The starting design is a 74-residue minibinder that rests its second and third helices against the target, an Activator of Hsp90 ATPase 1 family protein from Actinomycetota.

Target sequence: MPPNDPHAHTASIAVDASPDDAFAFMASGRLQTHWALGSWDREHVEGDVYRGTSLWDGSDLYVRVTGHPELRLVDYAVGPDPDALRRVVEARVVDRAELGHDDGGSVITLTVWRTRDERPDSWARTFHAFQTEVHLIRGRLDSSSALAVGRRAREASDHGA

Starting binder sequence: MSLEELAKYPENEDSNIAEVFHLITEALVKDRDLRFEVDDDYIIIIPDDSVVAFRFSGKTKELFLRFIKRLLED

Predicted structure:
Amino acid sequence: MPPNDPHAHTASIAVDASPDDAFAFMASGRLQTHWALGSWDREHVEGDVYRGTSLWDGSDLYVRVTGHPELRLVDYAVGPDPDALRRVVEARVVDRAELGHDDGGSVITLTVWRTRDERPDSWARTFHAFQTEVHLIRGRLDSSSALAVGRRAREASDHGA
Amino acid sequence: MSLEELAKYPENEDSNIAEVFHLITEALVKDRDLRFEVDDDYIIIIPDDSVVAFRFSGKTKELFLRFIKRLLED
């Protein structure tokens, strides 16, 4: 899909984690540091608000993380000013059993809605970021598979050196 | 033929680094034999005998190395 959708970007991925475990991970402001490229190196600020450092330009980005466990939905209100956060990102966790699968696990979908003032290059960047982020999420929730592959590749390179 | 000769690619702006991260992440999930070479002007990615090269400024190289470090940490 071209990265110019006028309304939203979405990215989804299946994970082995149970819906409750996947929701808990997504609802953790601290653990978001492992997957949110625009807000890495998270530091707790106050209440549900965290400050991270953008991988893209090193700037601060604040995020308020609000979990809705009955829906397994997480809202992320984001922005450079903690007093003016915009609720434009969410994660939804769906039990794979509810989708007719019998092998367990969950599907996680990230959504970002395009604001009126969003520039095209920034919007295209956000598309690629979300596509990357779902793999990082899976790597933490199924971390032995994704991180083990990366670790085995690194270990093999060290042995060949 | 050198990797530099294989890596003749159009210049990439810093705003395109997210596409590079997307590519790298998909390759890592799907491919064991991922190697990286970082030159003065290039990041060269070698997934299984294929060669993909991106031309970047020095700032972009720092972002790439930070991303890879964080991607591989527990």
């Amino acid at each position: 899909m071209p990265p110019n959708d006028p309304h939203a970007h979405t990215a989804s991925i299946a994970v082995d984690a149970s819906p409750d475990d996947a929701f808990a991970f997504m609802a953790s402001g601290r653990l978001q540091t492992h997957w949110a490229l625009g807000s890495w190196d998270r530091e707790h600020v106050e209440g549900d608000v965290y400050r991270g450092t953008s991988l893209w330009d090193g700037s601060d980005l604040y995020v308020r993380v609000t979990g809705h466990p009955e829906l397994r939905l997480v809202d992320y209100a984001v922005g450079p000013d903690p007093d003016a956060l915009r609720r434009v990102v969410e994660a939804r966790v769906v039990d794979r059993a509810e989708l007719g699968h019998d092998d367990g696990g969950s599907v996680i979908t990230l959504t970002v809605w395009r604001t009126r003032d969003e520039r095209p290059d920034s919007w295209a960047r956000t598309f690629h970021a979300f596509q990357t982020e779902v793999h990082l999420i899976r790597g933490r929730l199924d971390s032995s598979s994704a991180l083990a592959v990366g670790r085995r590749a690194r270990e093999a390179s060290d042995h060949g050196a | 033929m050198s990797l530099e000769e294989l890596a003749k690619y159009p210049e990439n702006e810093d705003s395109n680094i997210a596409e590079v991260f997307h590519l790298i992440t998909e390759a890592l999930v799907k491919d064991r034999d991922l190697r990286f070479e970082v030159d003065d002007d290039y990041i060269i990615i070698i997934p299984d005998d294929s060669v993909v090269a991106f031309r970047f400024s020095g700032k972009t190289k720092e972002l790439f190395l930070r991303f890879i470090k964080r991607l591989l940490e527990d």

Binder helix 2 runs from the target's Leu55–Trp56 loop along a target helix bearing His128, Thr132 and His135. Binder helix 3 covers target Leu37, Trp40 and Leu55 and forms salt bridges with Asp41. All structures and binding effects described here are computed, and experiments might show otherwise. Changes always refer to the binder, and each variant is built from and compared with the reference, the best design up to that point.

The first variant combines p.Glu19Ile, p.Phe21Met, p.Asp31Glu and p.Leu63Gln. Binder Glu19 lies against target His128, Phe21 and Leu63 both cover target Leu55 and Trp56, and Asp31 has no stable contact. Predicted affinity is lower, and no reliable pose emerges. A polar glutamine may suit the hydrophobic patch poorly, although its effect is not isolated.

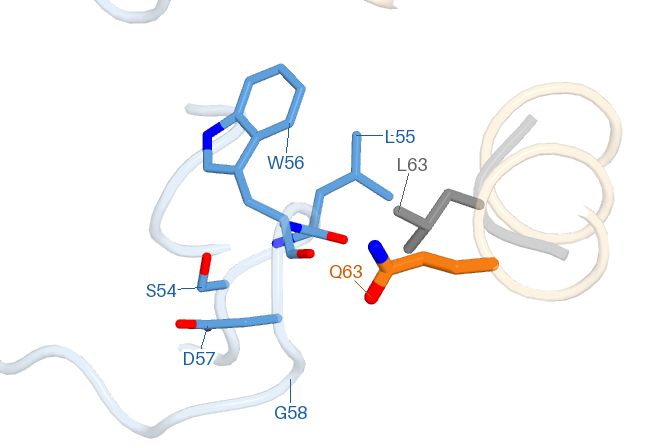
Binder p.Leu63Gln, overlaid on the earlier pose near target Leu55 and Trp56, with the old side chain gray, the new one orange and target residues blue. Only one of the repeated predictions is pictured each time, with dashes for its possible hydrogen bonds; the text goes by what most predictions agree on, which may be fewer bonds.

The next variant carries p.Glu19Asp, p.Phe21Leu, p.Phe67Tyr and p.Glu73Gln. In binder helix 3, Phe67 sits among target Leu37, Leu55 and Thr132, and Glu73 has a backbone hydrogen bond with target Arg140. It scores below the reference and cannot be placed with confidence. One possible cost is bringing a tyrosine hydroxyl into largely nonpolar surroundings.

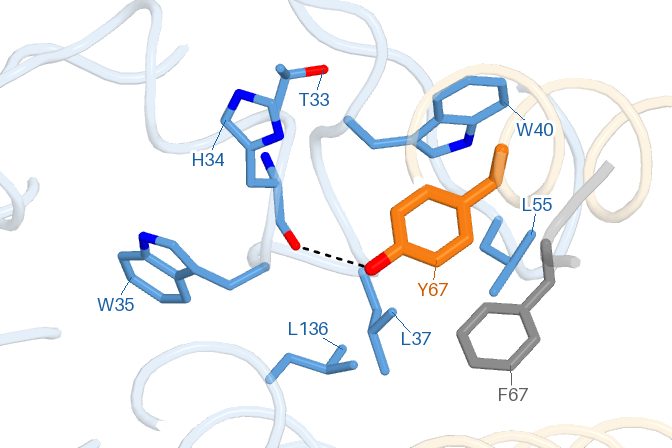
Binder p.Phe67Tyr among target Leu37, Trp40, Leu55 and Leu136.

Another set comprises p.Glu26Ile, p.Leu28Met, p.Arg70Tyr and p.Leu72Gln. Binder Arg70 leans on target Trp40 and pairs with Asp41, while the other three make little or no contact. Predicted affinity falls. The pose is uncertain, but tyrosine cannot supply arginine's salt bridge, which may contribute.

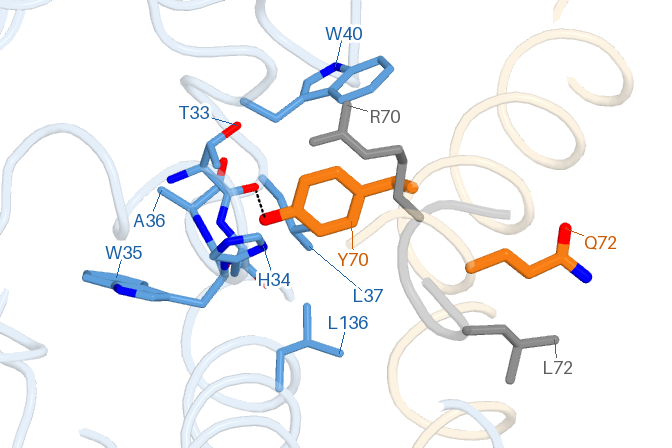
Binder p.Arg70Tyr and p.Leu72Gln, with target Thr33, Leu37 and Trp40.

On its own, p.Ala18Arg replaces a small helix 2 residue lying against target Trp56 and Arg125. The change is expected to hurt, and it yields no dependable pose. A long, positive side chain could crowd this site or repel target Arg125.

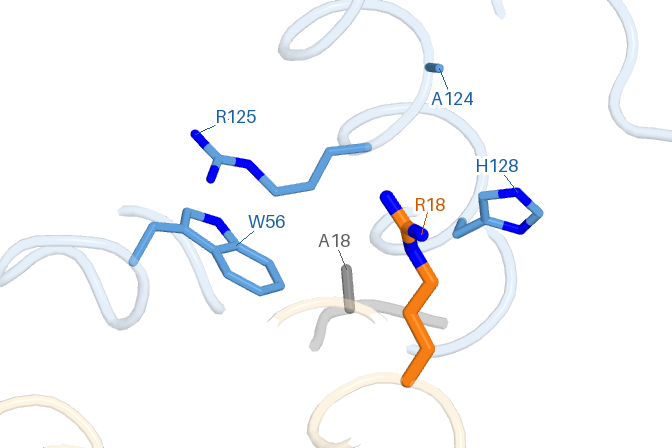
Binder p.Ala18Arg near target Trp56, Arg125 and His128.

The single change p.Leu28Arg alters a helix 2 residue with no persistent target contact. It is predicted to be damaging and leaves the binder's placement unresolved. The original contacts do not explain this, though the leucine may support the binder's own fold.

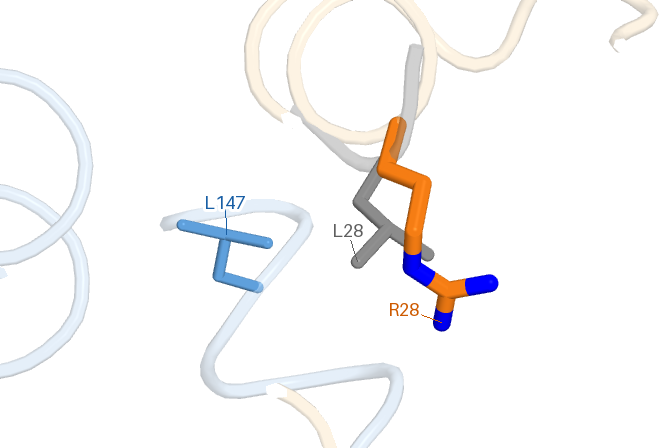
Binder p.Leu28Arg beside target Leu147.

The changes p.Ile17Phe, p.Ala18Gly and p.Ser50Lys come together. Binder Ile17 and Ala18 both touch target Trp56, whereas the loop residue Ser50 has no steady partner. This variant scores below the reference. Without a trustworthy pose, the cause remains open.

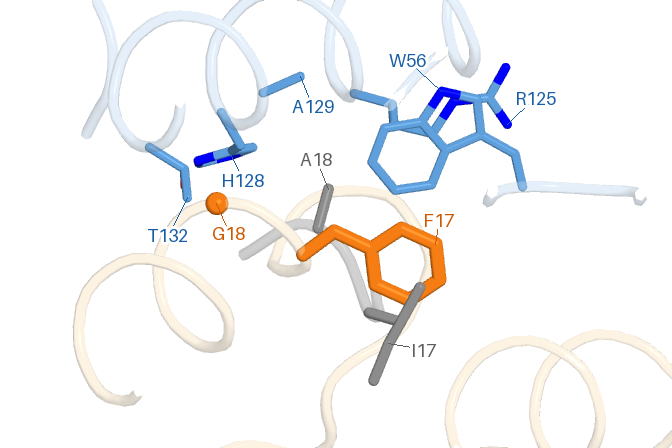
Binder p.Ala18Gly and p.Ile17Phe near target Trp56, Arg125 and His128.

With p.Phe21Ile, a branched aliphatic side chain replaces the helix 2 ring that covers target Leu55 and Trp56. Predicted affinity rises, and this variant becomes the reference. Binder Ile21 keeps the Trp56 contact, and Val29 gains one with target Leu147. The smaller side chain may let the helix settle more favorably while keeping the site hydrophobic.

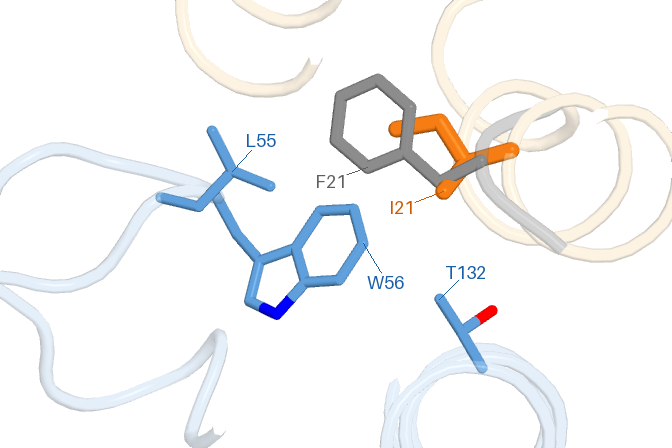
Binder p.Phe21Ile with target Leu55, Trp56 and Thr132.

On that background come p.Ile21Val, p.Phe67Tyr, p.Leu72Asn and p.Glu73Asp. The original residues respectively meet target Trp56, the patch around Leu37 and Trp40, Arg154, and Arg140. Predicted affinity is far lower. Binder Val21 touches target Thr132 instead of Trp56, Tyr67 loses target Trp40 and Thr132, and Asp73 lacks the bond to Arg140. Binder Asn72 still reaches Arg154, but its neighbor Leu71 leaves target Leu147. Poorer hydrophobic packing on both helices is a plausible cause.

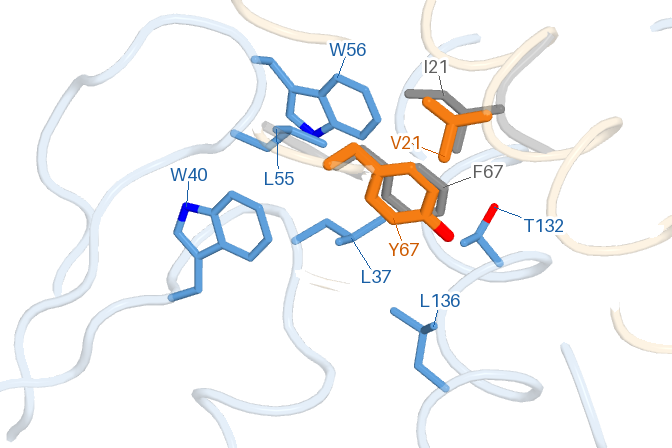
Binder p.Phe67Tyr and p.Ile21Val with target Leu37, Trp40, Trp56 and Thr132.

The change p.Val29Ile adds one carbon to a helix 2 side chain that contacts target His135 and Leu147. Predicted affinity falls. Isoleucine retains His135 but loses Leu147, suggesting that even a little extra bulk fits awkwardly here.

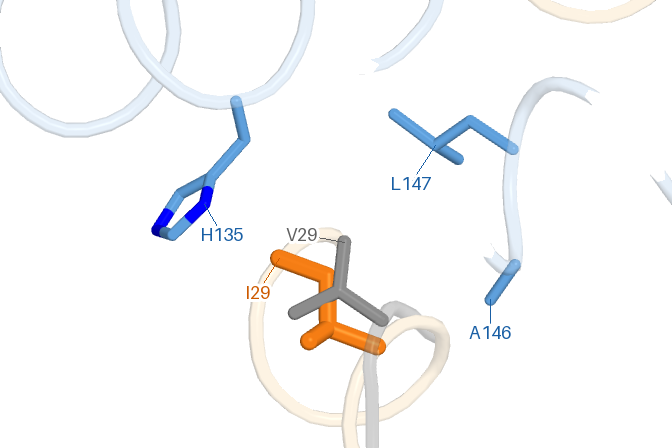
Binder p.Val29Ile near target His135, Ala146 and Leu147.

The next combination is p.Glu19Asp, p.Leu28Ala, p.Arg66Lys and p.Arg70Leu. Binder Glu19 meets target His128, Leu28 and Arg66 only graze the target, and Arg70 now hydrogen-bonds to target Thr33 as well as engaging Trp40 and Asp41. The variant scores far below the reference, with no reliable pose. Leucine can make none of Arg70's polar interactions, a likely but unisolated cost.

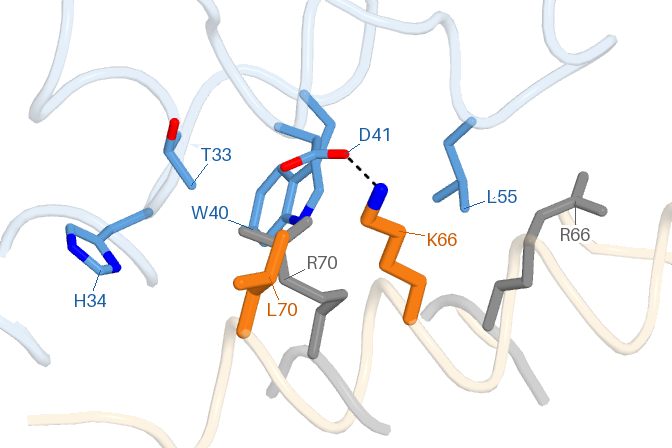
Binder p.Arg70Leu and p.Arg66Lys with target Thr33, Trp40, Asp41 and Leu55.

In helix 3, p.Leu63Asn replaces a side chain resting on target Leu55 and Trp56. It is expected to hurt. Asparagine only brushes those residues, and binder Glu73 loses its backbone bond with target Arg140. Together with the earlier glutamine variant, this suggests that position 63 needs a nonpolar surface.

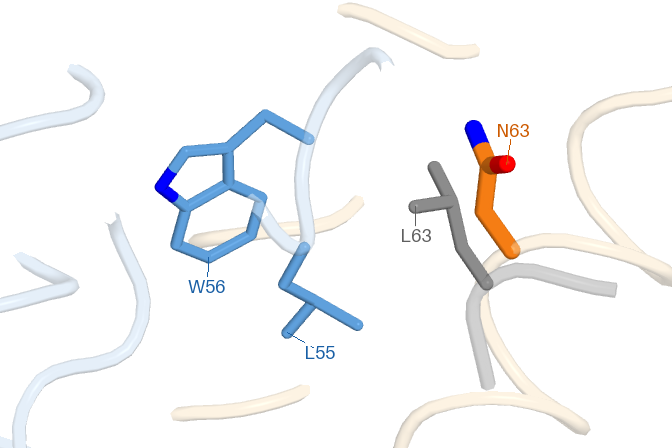
Binder p.Leu63Asn beside target Leu55 and Trp56.

Another variant joins p.Ala7Glu, p.Glu19Leu and p.Val29Ile. Binder Ala7, in helix 1, has no stable target contact, while Glu19 meets target His128 and Val29 meets target His135 and Leu147. Predicted affinity falls sharply, and the pose is unresolved. Ile29 may account for part of this, given its milder effect alone.

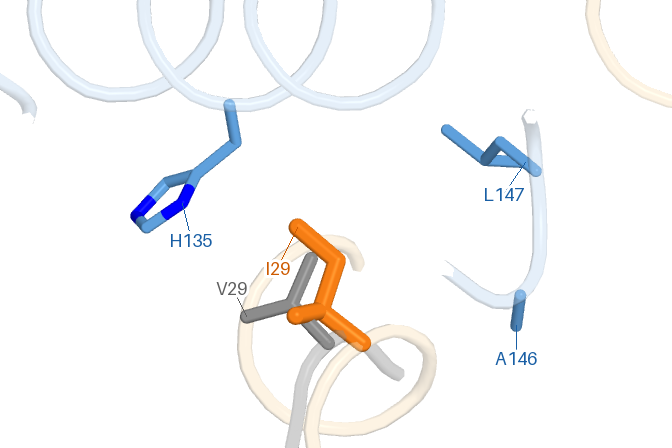
Binder p.Val29Ile with target His135, Ala146 and Leu147.

The changes p.Glu13Ser, p.Ser15Ala and p.Glu19Leu all lie early in helix 2, and of the residues replaced only Glu19 has a steady partner, target His128. The set is predicted to be strongly damaging. No convincing placement emerges, and the contacts offer no clear explanation.

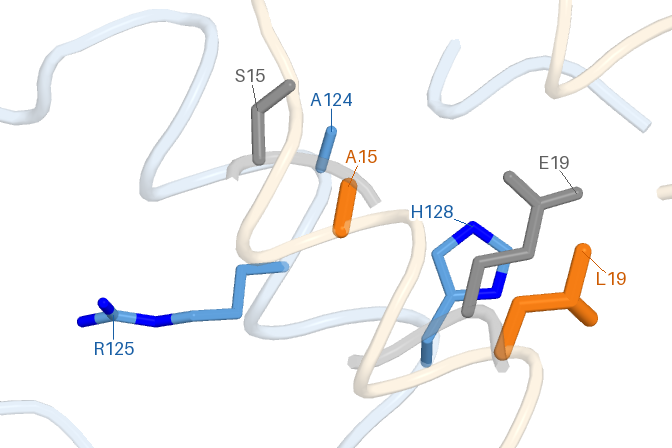
Binder p.Glu19Leu and p.Ser15Ala near target Ala124, Arg125 and His128.

Next are p.Ala18Gly, p.Asp31Gly and p.Asp74Leu. Binder Ala18 touches target Trp56 and Arg125, Asp31 has no regular partner, and the terminal Asp74 now sits near the like-charged target Glu155. The combination is predicted to be tolerated, scoring about level with the reference, which is retained. Gly18 makes only glancing contacts and Leu74 no steady ones, while binder Arg70 and Glu73 lose hydrogen bonds to target Thr33 and Arg140. Relief of charge repulsion may offset these losses.

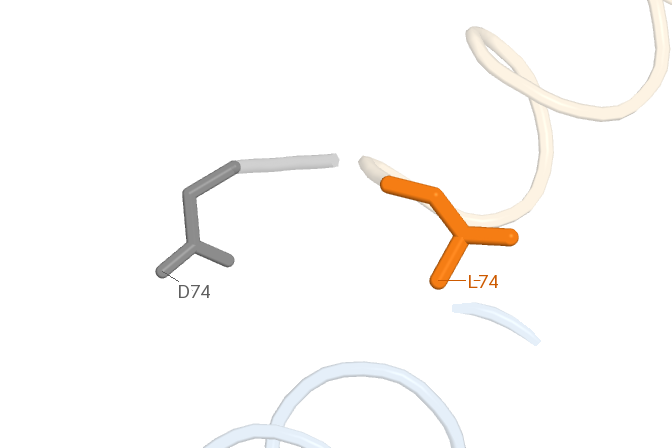
Binder p.Asp74Leu, with the old binder overlaid on the new pose and no target residue near enough to draw.

A further variant combines p.Ser15Ala, p.Glu19Leu, p.Asp39Glu and p.Asp74His. Binder Ser15 and the strand residue Asp39 lack stable target contacts, Glu19 lies against target His128, and Asp74 is near target Glu155. Predicted affinity is higher, and all four changes pass into the new reference. His74 lightly contacts target His34, Arg140, Arg151 and Glu155, while the other three have no steady partners. The binder shifts so that its Ile21 reaches target Leu55, Thr25 hydrogen-bonds to target Thr132, and Leu28 meets target His135. Binder Ala18 loses its packing, and His22 its hydrogen bond to target His128. Removing the negative side chain at position 74 may help, but no change is isolated, and Ala15 and Leu19 also appeared in a set that scored far lower.

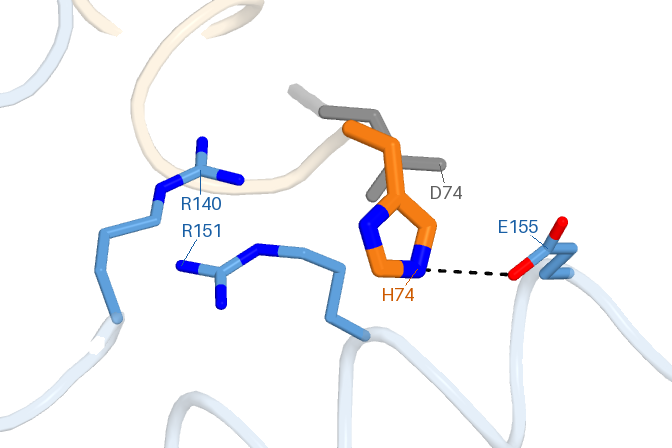
Binder p.Asp74His near target Arg140, Arg151 and Glu155.

The changes p.Asp33Phe, p.Leu71Lys and p.Leu72Lys face the target's C-terminal region. The binder loop residue Asp33 touches target Ala146 and forms a salt bridge with Arg154, Leu71 engages target Leu147 and Arg151, and Leu72 also meets Arg154. Predicted affinity is much lower, with no dependable pose. Removing an acid and adding two lysines beside these arginines probably turns attraction into repulsion.

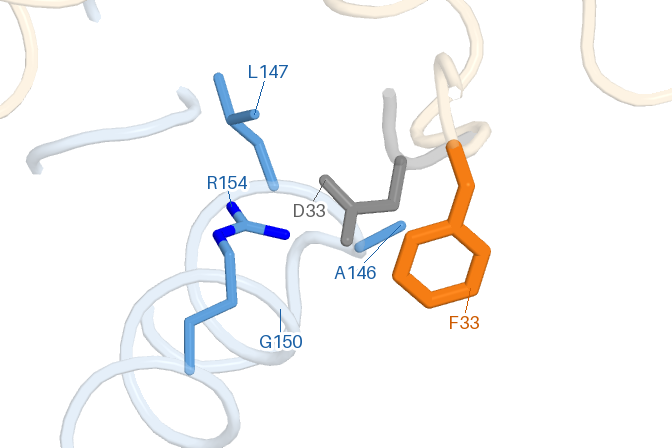
Binder p.Asp33Phe, overlaid on the earlier pose near target Ala146, Leu147 and Arg154.

Along helix 2, p.Ile17Phe, p.His22Tyr and p.Val29Ile are combined. Binder Ile17 covers target Leu55 and Trp56, His22 now lacks a steady contact, and Val29 touches target His135. The variant scores far below the reference. Phe17 keeps the same partners, Tyr22 reaches target Gln131, Thr132 and His135, and Ile29 adds target Arg138. However, the pose moves, and binder Thr25, Leu28 and Asp31 lose their respective hydrogen bond, packing and salt bridge with target Thr132, His135 and Arg138. Ile29 is again a plausible contributor.

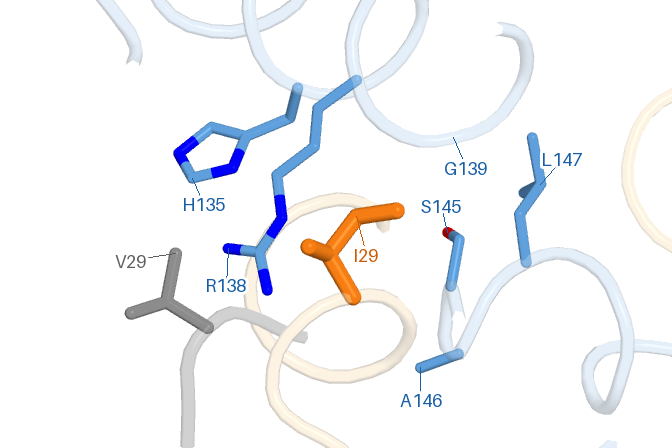
Binder p.Val29Ile near target His135, Arg138 and Leu147, with the old binder overlaid on the new pose.

A related variant joins p.Ile17Phe and p.His22Tyr with p.Ala18Gly, at an alanine that now only skims target Trp56. Predicted affinity rises, and all three changes are kept. Binder Phe17 covers target Leu55 and Trp56, Tyr22 rests against target Gln131, and Gly18 makes only faint contacts. The pose shifts, giving binder Asp14 a salt bridge with target Arg119 and a backbone hydrogen bond with the like-charged Asp121. Binder Ile21 and Leu28 leave target Thr132 and His135, respectively, and Thr25 loses its hydrogen bond. The contrast with the preceding variant may reflect keeping Val29, gaining room from Gly18, or both. Context evidently matters, since Phe17 and Gly18 were part of a lower-scoring set on the starting design.

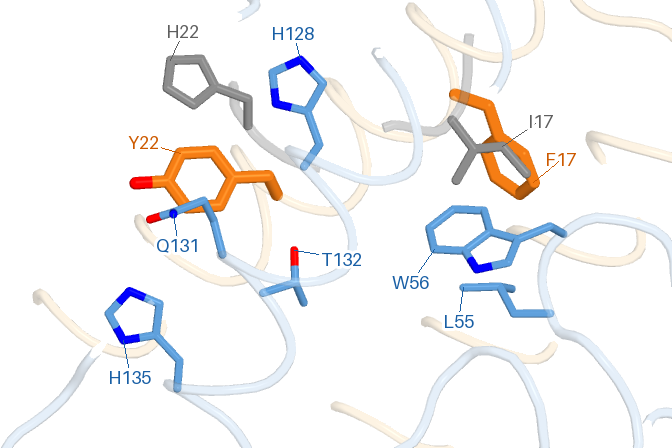
Binder p.Ile17Phe and p.His22Tyr near target Leu55, Trp56 and Gln131, with the old binder overlaid on the new pose.

This variant is the best overall, scoring far above the starting design with a confidently predicted interface. It carries p.Ser15Ala, p.Ile17Phe, p.Ala18Gly, p.Glu19Leu, p.Phe21Ile, p.His22Tyr, p.Asp39Glu and p.Asp74His.

Final binder sequence: MSLEELAKYPENEDANFGLVIYLITEALVKDRDLRFEVEDDYIIIIPDDSVVAFRFSGKTKELFLRFIKRLLEH

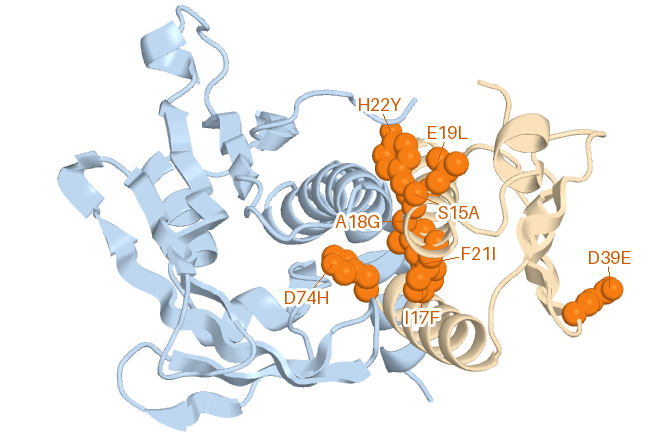
The whole final complex, with the target pale blue, the binder pale orange and side chains that differ from the start as orange spheres.

For this target, the predictions favor hydrophobic cover of its Leu55–Trp56 loop by binder Phe17, Ile21 and Leu63, with binder Phe67 extending over target Leu37 and Trp40. Single changes give the clearest support, favoring isoleucine over phenylalanine at binder position 21, leucine over asparagine at 63, leucine over arginine at 28, valine over isoleucine at 29, and a small residue over arginine at 18. In the final model, binder Leu28 and Val29 form a second nonpolar contact at target Leu147.

Around these patches the predictions favor complementary charges, although that evidence comes from modelled contacts and combined changes. Binder Arg66 and Arg70 pair with target Asp41, Asp14 pairs with target Arg119 and Arg125, and a histidine in place of the terminal aspartate lies against target Leu136, Arg140 and Leu147. The predictions argue against added bulk at binder positions 18 and 29, a positive charge at 28 and polar amides at 63. Less directly, they disfavor tyrosine at 67, loss of arginine at 70, and lysines facing target Arg151 and Arg154.